Engineer: The target is a hemerythrin-like domain-containing protein from Betaproteobacteria: MVERTRISNWRTSMNASEILIGQHRDCDARFADAEQAARAHDWPAAEAAFAAMRGEMEDHFRLEEDRLFPAFEQASGMRAGPTAVMRAEHAQMRQLLDGMAQALAARDGDGFLAEADTLLILTQQHNMKEENILYPMCERSVPDLPRLLQGAGHAA

The starting design is a 91-residue minibinder: SRFFRFFSAEDLRRFFEEFFSDERIKALIERMLRAIRKARSDPGSSPGEIERAKRNFRRRLDFLLQNSEDFVMFFVFAIEFERREEEERRR

How does it sit?

Analyst: All structures and outcomes here are computed, not measured. The binder's fourth helix runs along the target's helices, from Glu115 past Lys129 to Met78 and Arg140. Its second and third helices reach target Met128 and Asp117.

Engineer: The first candidate has Phe20→Leu, Gln66→Met and Glu80→Arg. The old residues contact target Gln125, Gln92 (faintly) and Met78, respectively. Does this strengthen binding?

Analyst: No, predicted binding gets weaker. No reliable pose emerges, so the contacts cannot identify a cause.

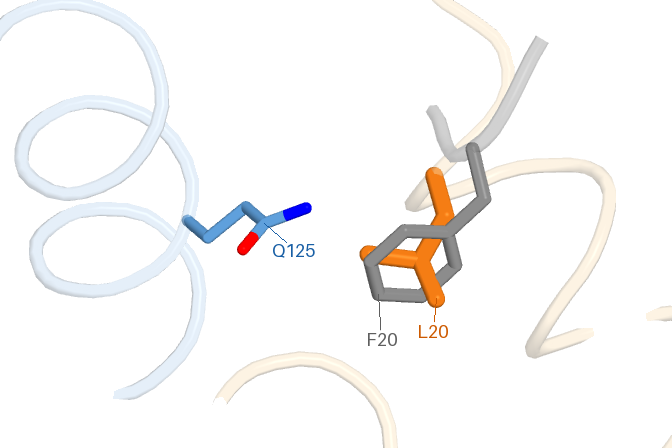
Phe20→Leu near target Gln125, with the old side chain gray, the new one orange and target residues blue. Throughout, dashed lines are the polar contacts of just the one model drawn; some don't hold up in repeat predictions, and the text doesn't count them.

Engineer: Take Gln66→Asn, Asn67→Leu, Phe81→Gln and Arg84→Leu. Gln66 grazes target Gln92, Asn67 hydrogen-bonds to Lys129, Phe81 lies against Phe72, Met78, Met137 and Arg140, and Arg84 bonds to the Ser76 and Gly77 backbone. Up, down or flat?

Analyst: Sharply down in the prediction, with no dependable pose. Removing an aromatic anchor and hydrogen-bonding groups together could be costly, but none is isolated.

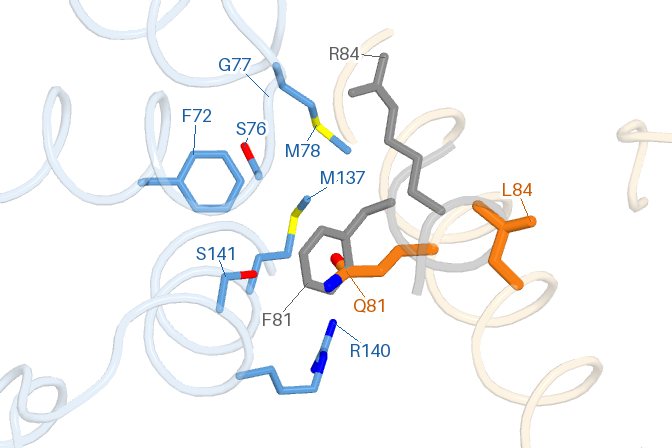
Phe81→Gln and Arg84→Leu with target Phe72, Ser76, Gly77, Met78, Met137 and Arg140.

Engineer: In the second helix, Phe15 rests on target Met128. Is Phe15→Leu a gain or a loss?

Analyst: Seemingly a gain in predicted binding. Leu15 meets target Asn132 and Ile133, while binder Glu18 takes up Met128 and Phe7 reaches Met137. The smaller hydrophobe may let this region settle better. This becomes the parent sequence.

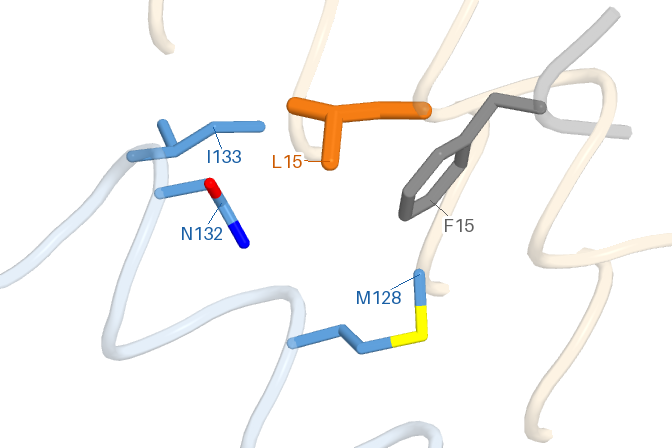
Phe15→Leu with target Met128, Asn132 and Ile133.

Engineer: Arg31, in the third helix, forms a salt bridge with target Asp117. Tell me whether Arg31→Leu binds better or worse than the parent sequence.

Analyst: Worse, as modelled. Leucine still touches Asp117 but cannot pair with its charge, the likely cost.

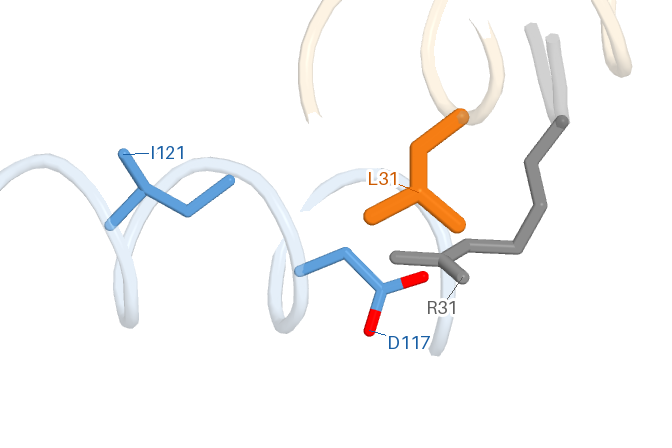
Arg31→Leu with target Asp117 and Ile121.

Engineer: Consider Leu28→Ile, Leu64→Lys, Phe81→Tyr and Arg84→Ile. Both leucines touch target Ile121, Phe81 occupies its patch by Phe72, and Arg84 contacts Ser76 and Met78. Do we lose affinity?

Analyst: Yes, predicted affinity falls steeply, and the pose is uncertain. A charge beside Ile121 or a hydroxyl in the Phe72 patch might be unwelcome, but the effects cannot be separated.

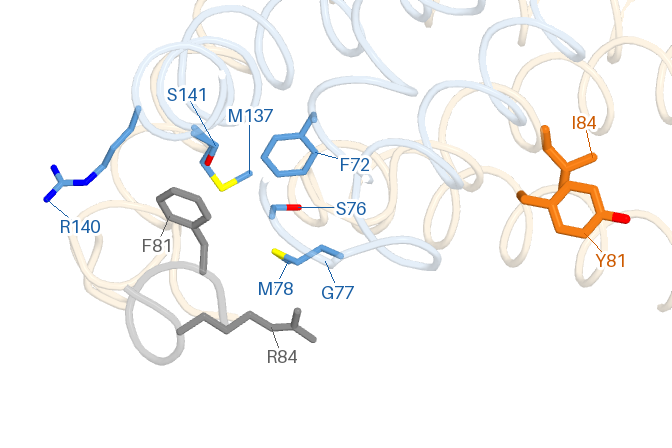
Phe81→Tyr and Arg84→Ile, laid onto the earlier design's pose, near target Phe72, Ser76, Met78 and Met137.

Engineer: Asn67, in the fourth helix, touches target Leu122 and hydrogen-bonds to Gln125 and Lys129. Would Asn67→Ser count as affinity-maturing?

Analyst: Yes, it matures predicted affinity. Serine keeps both hydrogen-bond partners, and its backbone also bonds to Lys129. A shorter polar side chain probably lets the helix draw closer. The parent sequence adopts it.

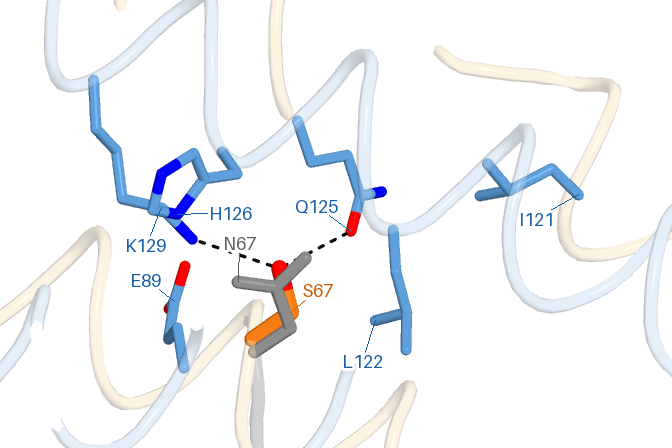
Asn67→Ser with target Leu122, Gln125 and Lys129.

Engineer: Its neighbor Ser68 has no stable target contact. Does Ser68→Tyr strengthen binding?

Analyst: No, computed binding gets weaker. Tyrosine finds no partner either, while binder Ser67 loses its backbone bond to target Lys129 and binder Phe6 leaves target Pro136. The bulk may disturb the fit indirectly.

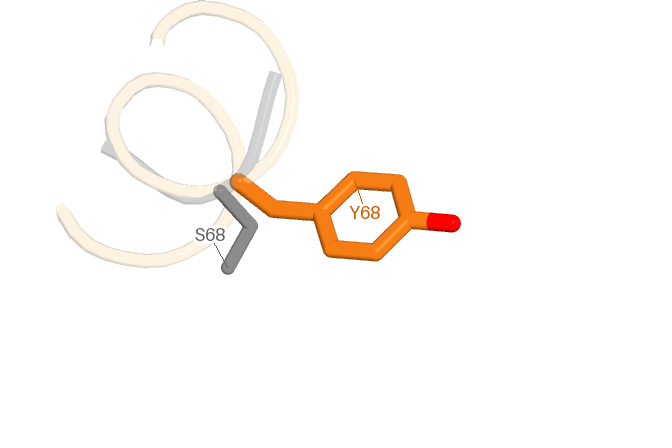
Ser68→Tyr, with no target residue close enough to be drawn.

Engineer: Phe63 covers target Gln92, Gln95, Leu96 and Leu122. Up, down or flat after Phe63→Leu?

Analyst: Down, by prediction. Leucine retains Gln92 and Leu96 but misses Gln95 and Leu122. This broad surface seems to need the ring's reach.

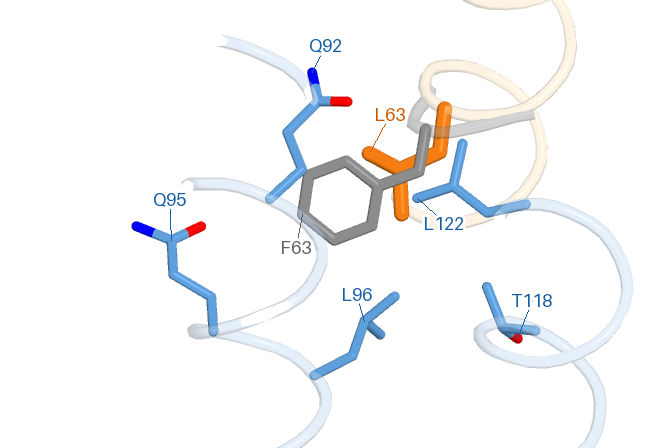
Phe63→Leu with target Gln92, Gln95, Leu96 and Leu122.

Engineer: The binder's loop residue Phe7 leans on target Ile133 and Met137. Is Phe7→Ile a gain or a loss?

Analyst: Seemingly neither; a predicted wash. Isoleucine only brushes Asn132 and Ile133, but binder Ile25 gains contact with target Ile121, perhaps compensating. The parent sequence keeps Phe7.

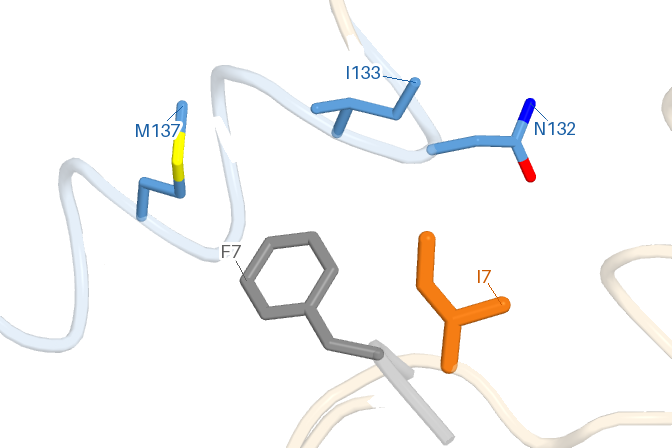
Phe7→Ile with target Asn132, Ile133 and Met137.

Engineer: Now Phe4→Asp, Leu28→Arg, Phe63→Leu and Ala78→Asp. Phe4 has no steady partner, Leu28 touches target Asp117, Thr118 and Ile121, Phe63 covers the Leu96 patch, and Ala78 skims Ile133 and Met137. Better or worse than the parent sequence?

Analyst: Worse in the model, despite new salt bridges from Arg28 to target Glu35 and Asp117, and from Asp78 to target Arg140. Asp4 stays unengaged, and Leu63 keeps only Gln92. Since Phe63→Leu is unfavorable alone, it plausibly contributes.

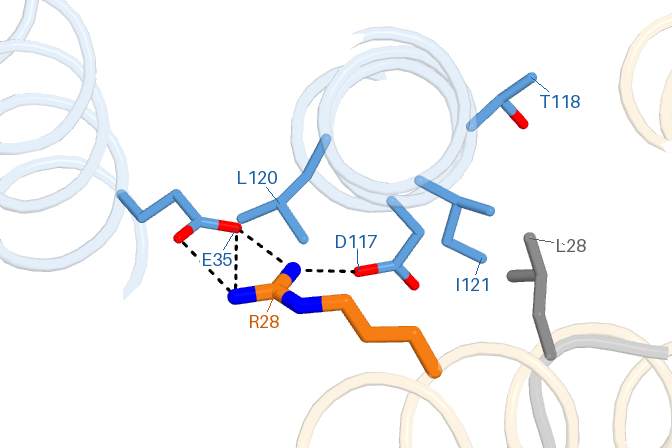
Leu28→Arg with target Glu35, Asp117, Leu120 and Ile121.

Engineer: Phe7 meets target Ile133 and Met137, Arg59 pairs with Glu115, and Glu80 touches Met78. With Phe7→Ile, Arg59→Asn and Glu80→Trp, do we lose affinity?

Analyst: Yes, expected affinity drops greatly. Ile7 just grazes Asn132, Asn59 loses the salt bridge, and Trp80 still touches only Met78. Phe7→Ile is about neutral alone, which points to the other substitutions or the combination.

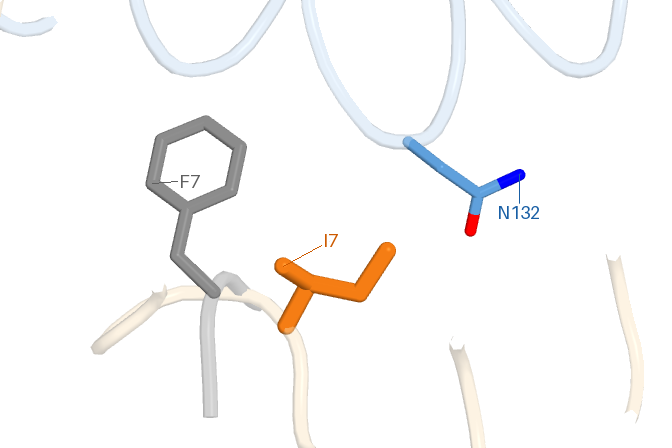
Phe7→Ile near target Asn132, with the old binder laid onto the new pose.

Engineer: Take Arg13→Ala, Leu28→Ile and Asp70→Ser. Arg13 has no lasting contact, Leu28 touches target Asp117, Thr118 and Ile121, and Asp70 sits against Val85, Lys129 and the similarly charged Glu89. Is this affinity-maturing?

Analyst: Yes, computed affinity improves. Ala13 stays unengaged, Ile28 trades Thr118 for Leu120, and Ser70 hydrogen-bonds to Glu89 and Lys129. Relieved repulsion and better hydrophobic packing are both plausible, though neither is isolated here. All three enter the parent sequence.

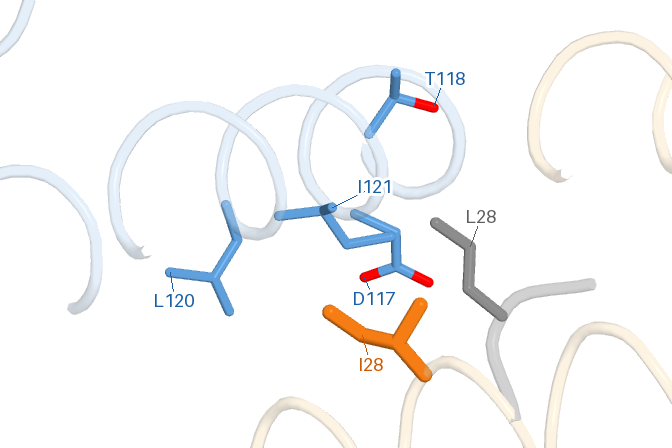
Leu28→Ile with target Asp117, Thr118, Leu120 and Ile121.

Engineer: Phe7 now touches target Ile133, Ile28 meets Asp117, Leu120 and Ile121, and Phe74 sits among Pro82, Val85, Met86, Lys129 and Ile133. Do Phe7→Glu, Ile28→Leu and Phe74→Met strengthen binding?

Analyst: No, modelled binding weakens. Glu7 disengages, Leu28 loses Leu120, and binder Phe6 leaves target Pro136, Met137 and Arg140. Met74 preserves the ring's contacts, so the other two look likelier causes.

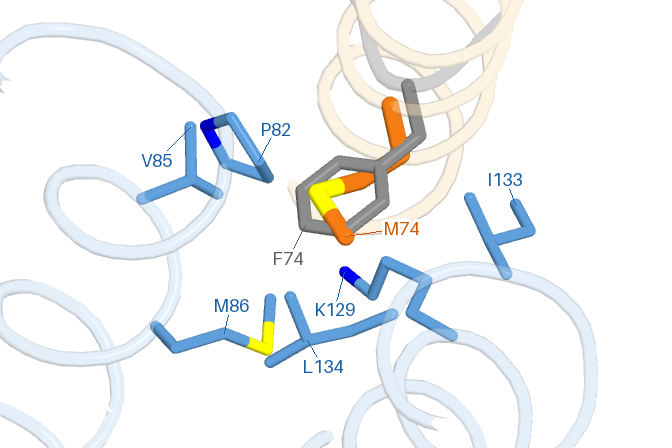
Phe74→Met with target Pro82, Val85, Met86, Lys129 and Ile133.

Engineer: Consider Phe6→Met, Asp11→Asn, Ser70→Asn and Phe74→Met. Phe6 lies on target Pro136, Met137 and Arg140, Asp11 has no regular partner, Ser70 bonds to Glu89 and Lys129, and Phe74 fills the Met86 pocket. Up, down or flat?

Analyst: Up, as predicted. Met6 only skims target Asn132, but binder Phe3 takes over Met137 and Arg140. Asn11 stays unengaged, Asn70 bonds to Glu89 and touches Val85, and Met74 holds the same pocket. Flexible methionine and a neutral amide may fit well together, but the credit cannot be divided. This becomes the parent sequence.

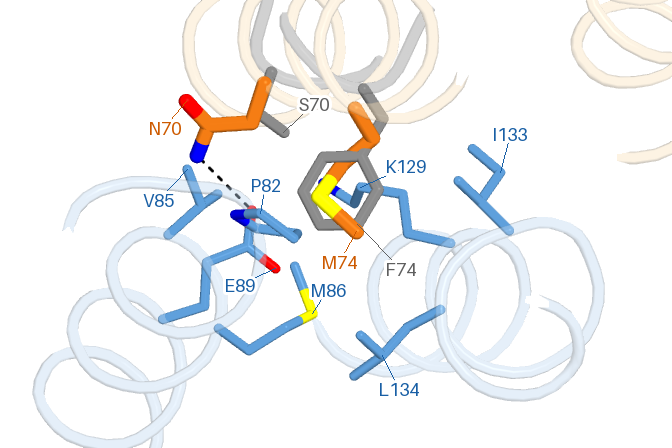
Phe74→Met and Ser70→Asn with target Pro82, Val85, Met86, Glu89, Lys129 and Ile133.

Engineer: Ile28 still contacts target Asp117, Leu120 and Ile121. Is Ile28→Leu alone a gain or a loss?

Analyst: Seemingly a large loss in predicted binding. Leucine keeps only Ile121. Binder Arg24 also loses target Leu120, and binder Phe19 loses target Ile121 and Gln124. In this setting, isoleucine's branching near the backbone apparently supports the surrounding packing.

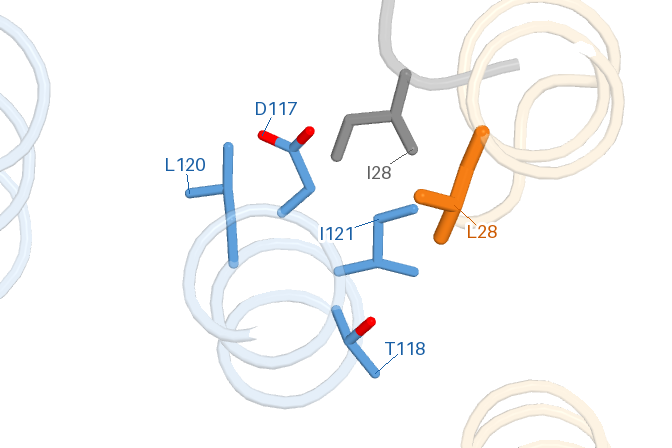
Ile28→Leu with target Asp117, Thr118, Leu120 and Ile121.

Engineer: Which design is best overall?

Analyst: The one carrying Phe6→Met, Asp11→Asn, Arg13→Ala, Phe15→Leu, Leu28→Ile, Asn67→Ser, Asp70→Asn and Phe74→Met. It has a confidently modelled interface and is predicted to bind far better than the start: SRFFRMFSAENLARLFEEFFSDERIKAIIERMLRAIRKARSDPGSSPGEIERAKRNFRRRLDFLLQSSENFVMMFVFAIEFERREEEERRR

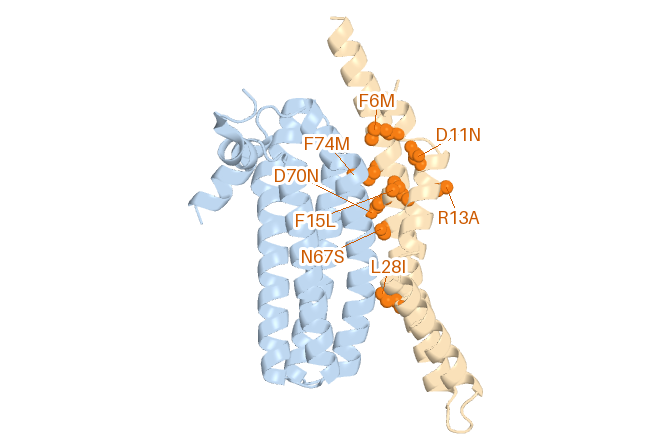
The final complex, target pale blue and binder pale orange, with side chains that differ from the start as orange spheres.

Engineer: What does this target want from a binder?

Analyst: The predictions favor hydrophobes of particular shapes: binder Ile28 against target Leu120 and Ile121, Leu15 near Met128 and Asn132, and an aromatic Phe63 over Leu96. They also favor a small polar Ser67 for target Gln125 and Lys129, and Arg31 opposite Asp117.

Evidence from combined substitutions is less certain. It supports a neutral hydrogen-bonding residue at binder position 70 beside target Glu89, and methionine or phenylalanine at 74 in the Met86 pocket. It also suggests retaining binder Phe81 by target Phe72, Leu64 on Ile121, Arg59 opposite Glu115 and Arg84 near Met78.

The predictions disfavor leucine at binder positions 28, 31 and 63, tyrosine at 68, and counting on new salt bridges to make up for lost packing.